User: A tyrosine sits in a helix of this target, a CoA-binding protein from the Terrabacteria group, just after an arginine and a lysine. What can a minibinder make of the surface around it?

Target: MANAIAVIGASSNPRKYGNIALKAWRETPWTVYAVNPREDEIEGTPAYDSVLDIPGEVDFATLYVPPRVGFEVADEVIEKGVGAVYLNPGTESPELRRKLEDAGIEVIEACSIIASRQFR

Starting binder: SQEALIADLVRETMADVKREKPDADVSEEKVRKVVEKLYEFVLNYREEMGVEGPLTPEQARRNVRQHIYTGGLGFGEDEEDFLFFFFR

Modelled complex:
């Protein structure tokens, strides 16, 4: 297990949950990758255009993107072979959950910011 | 109402804790704090993501309960005590 998480929809805006999540997971020993095609760097680390551009395996992905973007991201997550995906509360979609589960990806319907604390 | 929903969630969670972890030292005040923070998170996150429509009581209950059972009762308030539940 690589102990790596991709924060998809990471943001340099400290008011956005994609920024809060990136910082929260960086307090763990896990390797934390930022994914946002609209930014080159977030909080001092490179931002990847896609989870597919991340070198090596990714165990978790957490989604901080609008629901419509989630379906395109799901295709990339499936192709990458991510082990599990956090679908954060408030934006879950039965269709998106089904798509990920049908591809063999574990879906965790929970706030990944809060979940990060169990890995500190 | 929000208050009634939160009270129901707190009551249900306390009952679950007593049943599943009877020796756990988890106060109703701690559970209420966690439930309130999760509810606030769900509201704020839906707004950030542009999710249309009001958060229904059923959606709020599902979101908060699912998170508690998956992620436990801990929340980033510089508290050192975490209670994690794993329900199958």

Model: All structures and binding effects here come from computation, not laboratory measurement. The tyrosine is target Y17, and the starting binder has no reliably predicted position on the target. Mutations always refer to the binder.

User: R62->L changes helix 3, with no dependable contacts to go on. Should this variant bind worse than the start?

Model: No, it is predicted to bind about the same. The binder still finds no settled position, so the start remains the current lead.

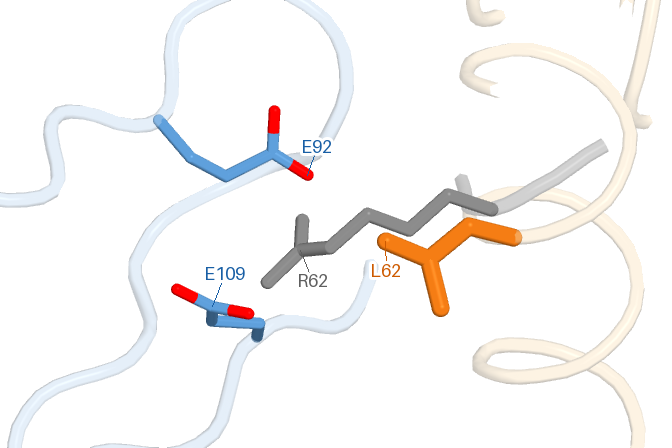
R62->L near target E92 and E109, with the old side chain gray, the new one orange and target residues blue. Only one of the repeated predictions is pictured each time, with dashes for its possible hydrogen bonds; some don't hold up in repeat predictions, and the text doesn't count them.

User: How would binding shift with F41->M, in helix 2 of that unplaced binder?

Model: It would probably strengthen, and this becomes the current lead. A defined complex appears, with M41 against target C111 and I114. A flexible chain may fit this nonpolar patch more easily than a rigid ring.

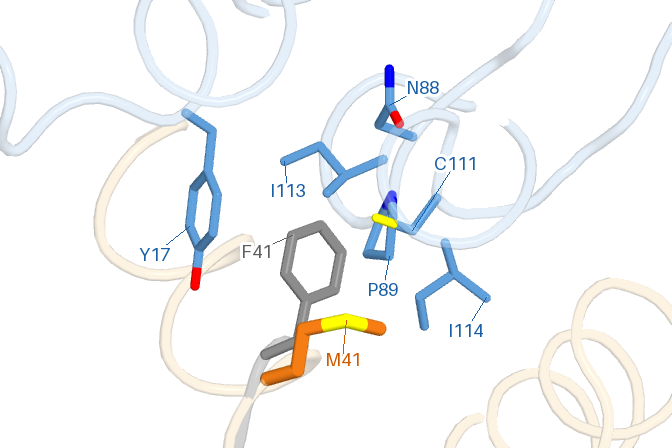
F41->M with target Y17, C111, I113 and I114.

User: F84 in helix 4 rests against target R117 and Q118. Which way does binding move with F84->V?

Model: Neither way, in the predictions, so the current lead stays. Valine makes no lasting target contact, suggesting that the ring's contacts are dispensable.

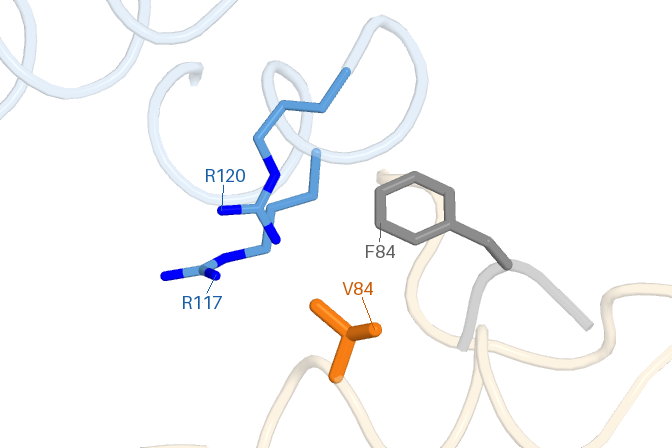
F84->V with target R117 and R120, the old binder overlaid on the new pose.

User: M49 in helix 2 lies against target Y64, V65, G90 and T91. Would M49->R make the complex more or less stable?

Model: Far less stable, by prediction, and it is dropped. The binder loses its defined position, probably because this largely nonpolar niche accommodates a charge poorly.

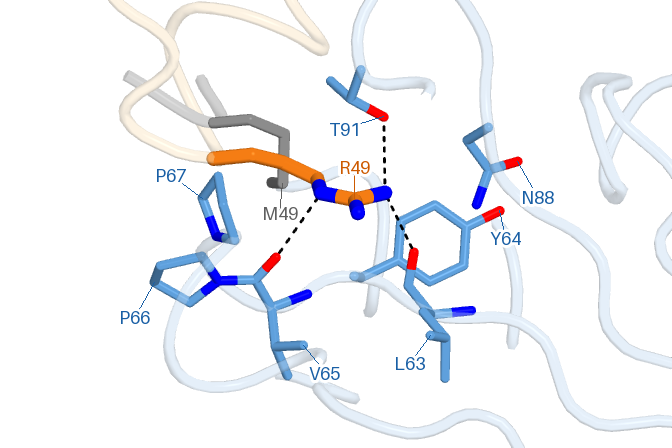
M49->R with target Y64, V65, P66 and T91.

User: L83 in helix 4 has no consistent target contact. Explain what L83->F does.

Model: It leaves predicted binding essentially unchanged and is not kept. The larger ring finds no steady partner on the target either.

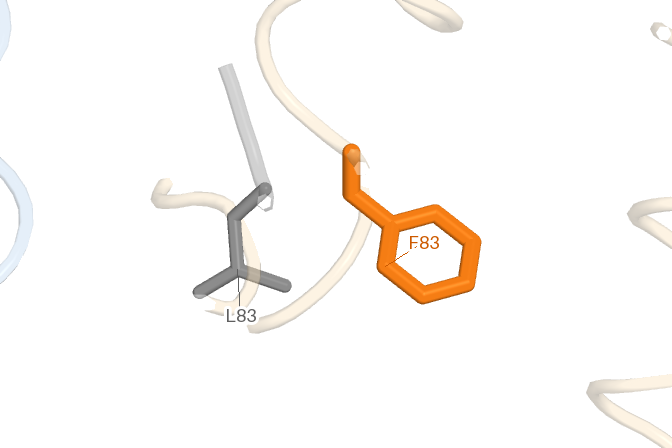
L83->F, the old binder overlaid on the new pose, with no target residue near enough to draw.

User: E48 in helix 2 touches target K16 and Y17 and hydrogen-bonds to the Y17 backbone. Would you expect E48->R to loosen the hold?

Model: Yes, the modelled hold loosens greatly, so E48 stays. No reliable complex remains. Arginine likely cannot replace glutamate as a hydrogen-bond acceptor, and it brings positive charge toward target R15 and K16.

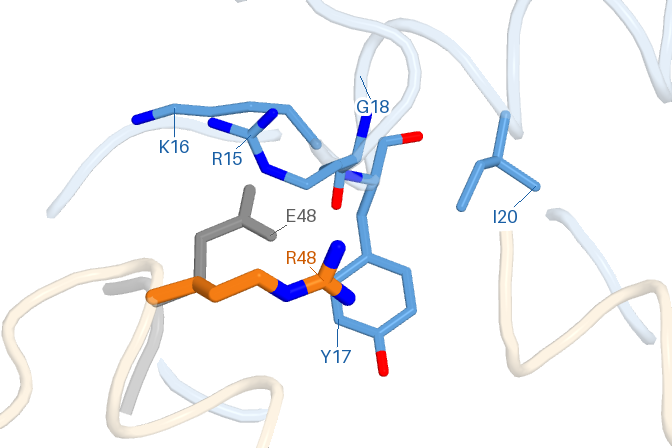
E48->R with target R15, K16 and Y17, the variant overlaid on the earlier pose.

User: R46 in helix 2 grazes target G90, and Q66 in helix 3 brushes target I108, E109 and A110. Should R46->H/Q66->K bind worse than the current lead?

Model: Yes, far worse in the predictions, and both are discarded. The binder's placement becomes uncertain. Such light contacts do not explain the loss, and neither mutation can be blamed individually.

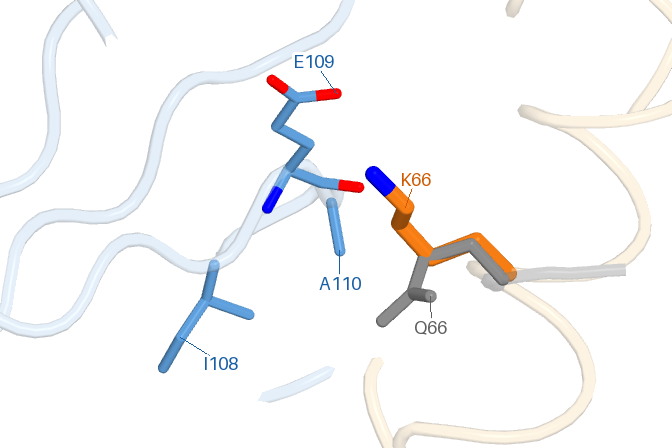
Q66->K with target I108, E109 and A110, the variant overlaid on the earlier pose.

User: Y45 in helix 2 contacts target Y17, Y64, N88, P89 and C111, hydrogen-bonding to Y64. G71 in helix 3 skims target I114. How would binding shift with Y45->M/G71->A?

Model: It would probably strengthen, and both enter the current lead. M45 keeps the same neighbors without the hydrogen bond, while A71 grazes target R117. Binder R46 settles against target P89 and G90, and binder F82 reaches target I113, though contacts with target A110 and Q118 go. Methionine may fit more comfortably and alanine may steady the helix, but their contributions cannot be separated.

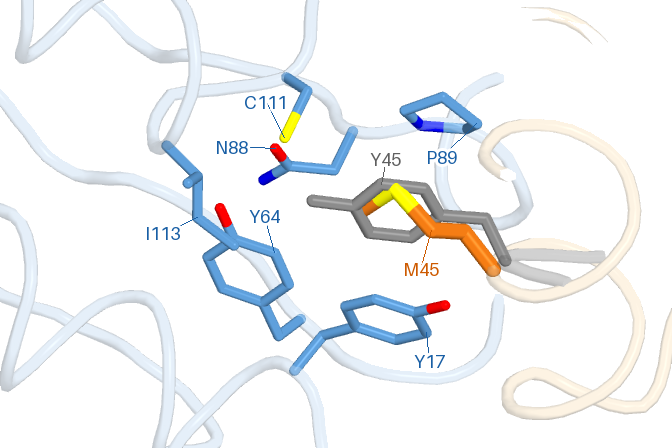
Y45->M with target Y17, Y64, N88, P89 and C111.

User: A71 only just reaches target R117, while F82 in helix 4 covers target I113, I114, R117 and R120. Which direction does A71->Q/F82->D take binding?

Model: Downward, as computed, so neither is kept. Q71 meets target A115 and hydrogen-bonds to Q118, but D82 disengages. Losing the ring's nonpolar cover may outweigh the new bond, although the pair leaves that unproven.

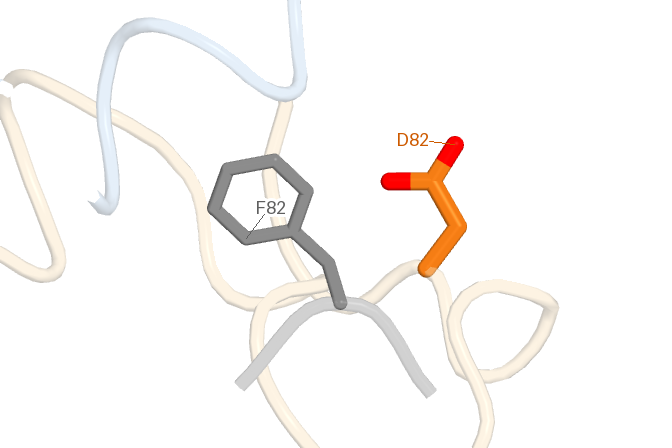
F82->D, the old binder overlaid on the new pose, with no target residue near enough to draw.

User: M49 now touches target Y64, V65, P66 and G90, and F85 in helix 4 grazes target E27. Is the complex more or less stable with M49->T/F85->W?

Model: Less stable, the predictions say, and the pair is dropped. T49 retains target V65 and G90 and hydrogen-bonds to the G90 backbone, but loses Y64 and P66. W85 has no lasting contact. Threonine may be too short for the niche, though W85 could share the blame.

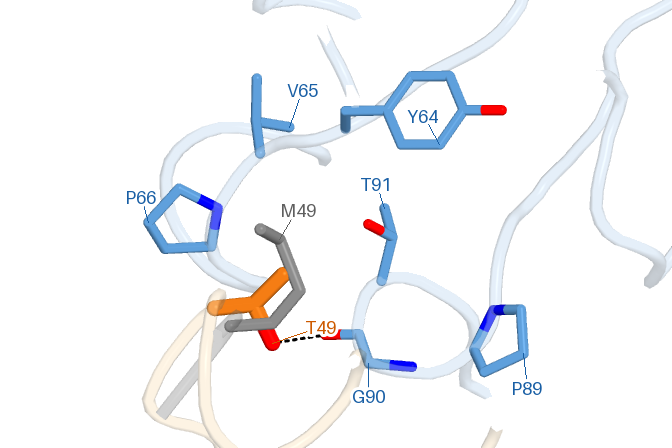
M49->T with target Y64, V65, P66 and G90.

User: N63 in helix 3 lightly touches target P89 and E92. What does N63->Y do?

Model: It leaves computed binding about unchanged, so N63 stays. Tyrosine lies against target P89 and hydrogen-bonds to E92, but binder H67 loses target P89, and binder F82 loses target I113 and R120. Gains and losses may cancel.

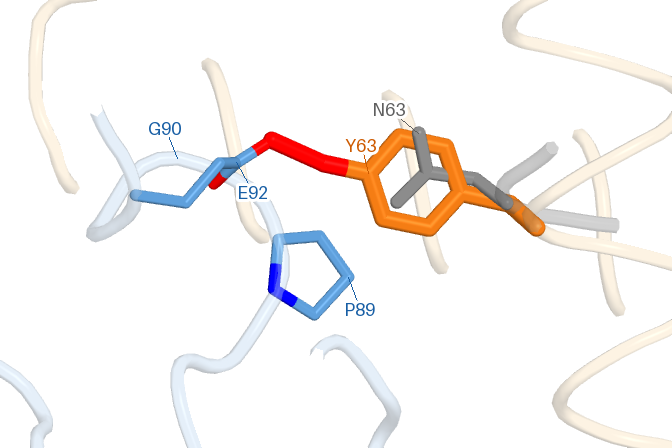
N63->Y with target P89, G90 and E92.

User: M41 sits against target C111 and I114. Would M41->W loosen the hold?

Model: Yes, it is predicted to loosen, and M41 stays. Tryptophan touches target Y17, C111 and I113, while binder F82 loses target I113, I114 and R120. With phenylalanine also faring worse than methionine, bulky rings seem to crowd this spot.

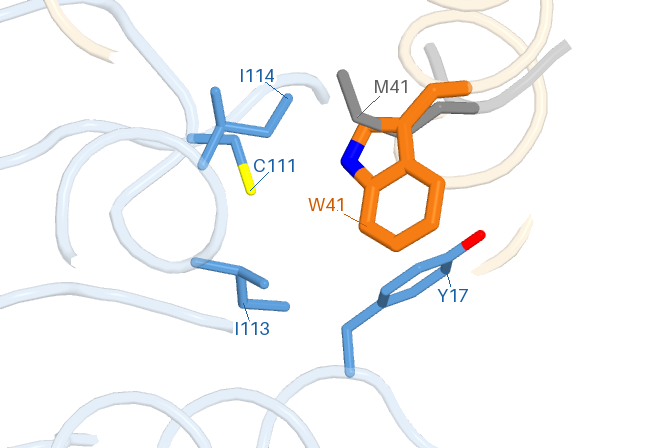
M41->W with target Y17, C111, I113 and I114.

User: E48 still meets target K16 and Y17, with its backbone hydrogen bond. F87 in helix 4 contacts target Y17, C111, I113 and I114. Should E48->F/F87->W bind worse than the current lead?

Model: Yes, it is expected to bind far worse, and is set aside. F48 touches both neighbors but lacks the hydrogen bond, and W87 disengages. Binder M45 loses target Y64 and N88, while binder R46 gains a salt bridge to target E92. Either mutation could be responsible.

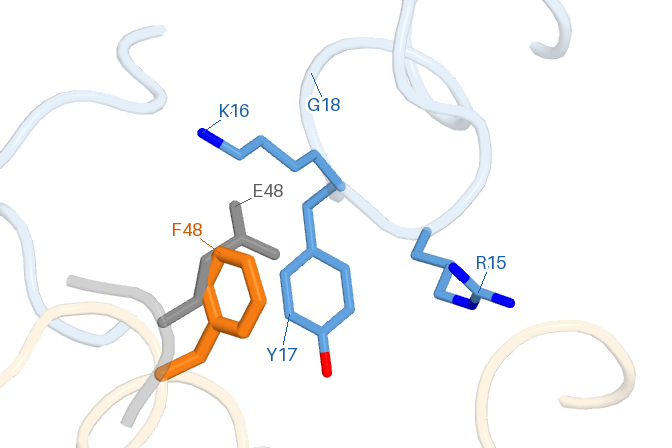
E48->F with target R15, K16, Y17 and G18.

User: How would binding shift with E48->V/V51->T, replacing that glutamate and a loop valine that rests on target G90?

Model: It would likely weaken greatly, so neither is carried forward. V48 loses steady contact, although T51 hydrogen-bonds to the target G90 backbone and binder N44 to target Y17. All the variants replacing E48 fare badly, suggesting that its charge or hydrogen bond matters, though only arginine tests this alone.

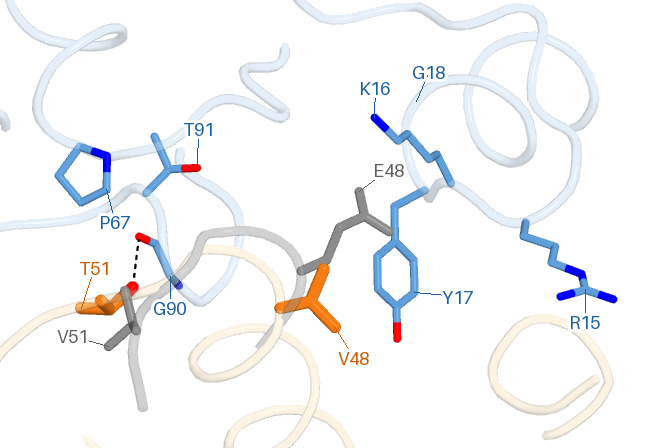
E48->V/V51->T with target K16, Y17, G90 and T91.

User: H67 in helix 3 touches target P89, A110, C111 and I114, and hydrogen-bonds to the C111 backbone. Which way does binding go with H67->M?

Model: Upward: predicted binding improves, making this the current lead. M67 keeps target C111 and I114 without the hydrogen bond. Binder M41 trades those two for target Y17, and binder M45 loses target Y64. Binder Q59 hydrogen-bonds to target E92, and binder N63 settles on target P89. A pliable, nonpolar chain plausibly suits the patch better than a polar ring.

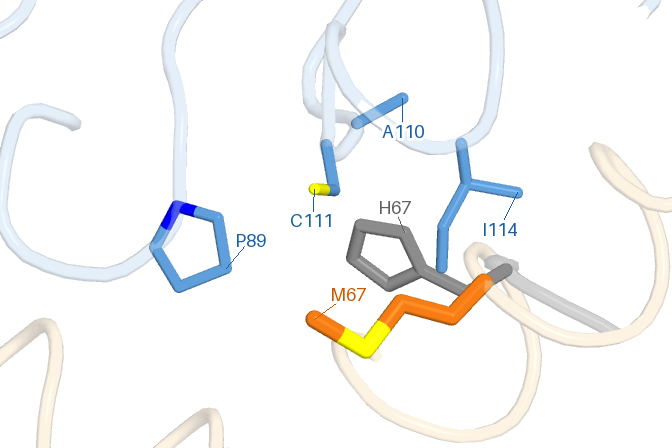
H67->M with target P89, A110, C111 and I114.

User: With M67 against target C111 and I114, would M67->F make the complex more or less stable?

Model: Less stable in the model, so methionine stays. Phenylalanine keeps both contacts and adds target P89, so lost contacts do not explain it. Like histidine, it may be too rigid here.

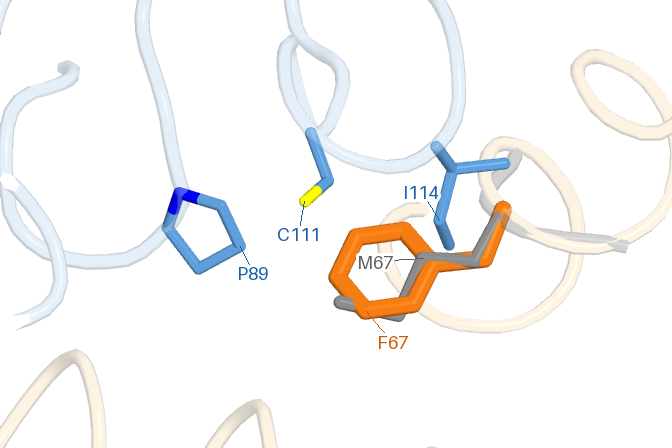
M67->F with target P89, C111 and I114.

User: L38 in helix 2 brushes target I114, and loop residue E79 brushes target R117. Explain what L38->A/E79->R does.

Model: It impairs predicted binding and is not kept. Neither new residue holds a target contact. Binder F82 leaves target I114 and R117, and the bond from binder Q59 to target E92 disappears, though binder M45 and R46 gain contacts. Weaker support from residue 38 or repulsion from target R117 could be the cause.

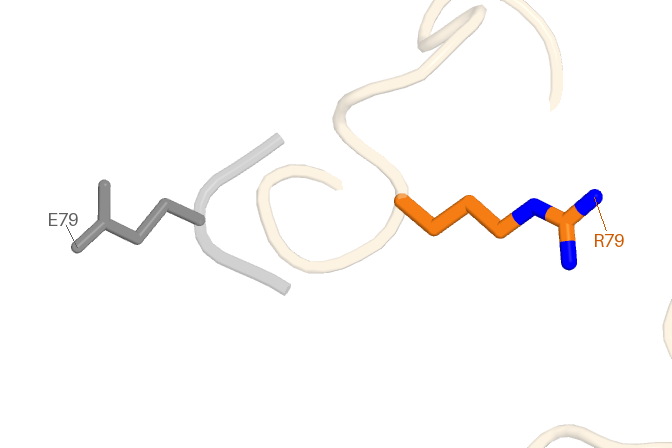
E79->R, the old binder overlaid on the new pose, with no target residue near enough to draw.

User: M45 lies against target Y17 and P89. Would you expect M45->N to loosen the hold?

Model: Yes, the predicted hold loosens sharply, and M45 stays. The binder no longer has a dependable position. Short, polar asparagine probably cannot fill the space that tyrosine and methionine both occupy.

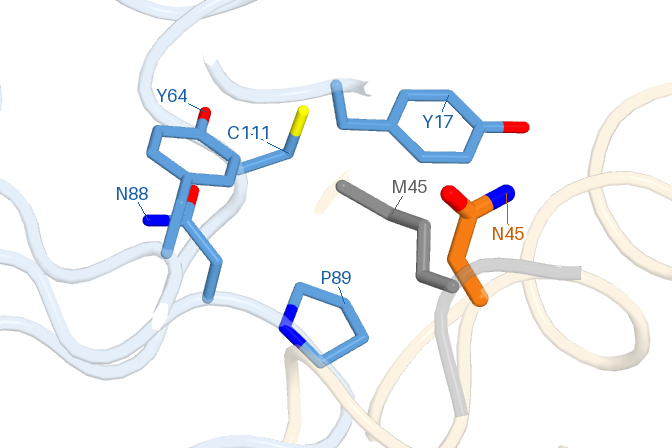
M45->N with target Y17, Y64, N88 and P89, the variant overlaid on the earlier pose.

User: Which design comes out best, and what does this target want?

Model: The best carries F41->M/Y45->M/H67->M/G71->A. It is predicted to bind far better than the start, with a confidently modelled interface.

Final binder: SQEALIADLVRETMADVKREKPDADVSEEKVRKVVEKLYEMVLNMREEMGVEGPLTPEQARRNVRQMIYTAGLGFGEDEEDFLFFFFR

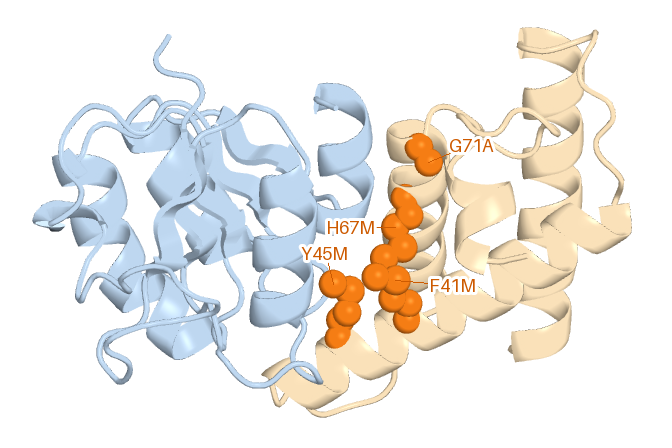
The final complex, with the target pale blue, the binder pale orange and side chains differing from the start as orange spheres.

The predictions favor an interface carried by binder helices 2 and 3, with flexible, nonpolar side chains at its center. That means methionine at 41 against target Y17, at 45 against Y17 and P89, at 49 along Y64 to P66, G90 and T91, and at 67 against C111 and I114. They also favor glutamate at 48, beside target K16 and hydrogen-bonded to the Y17 backbone.

Around that center, binder Q59 and N63 hydrogen-bond to target E92, and binder T70 to target Q118. Binder F82 covers target I114 and R117 and seems worth keeping, while the swaps at 63, 83 and 84 matter little.

The predictions argue against rings at 41 and 67, a short polar residue at 45, positive charge at 49 and replacing E48. An added hydrogen bond or contact does not, by itself, mean better predicted binding.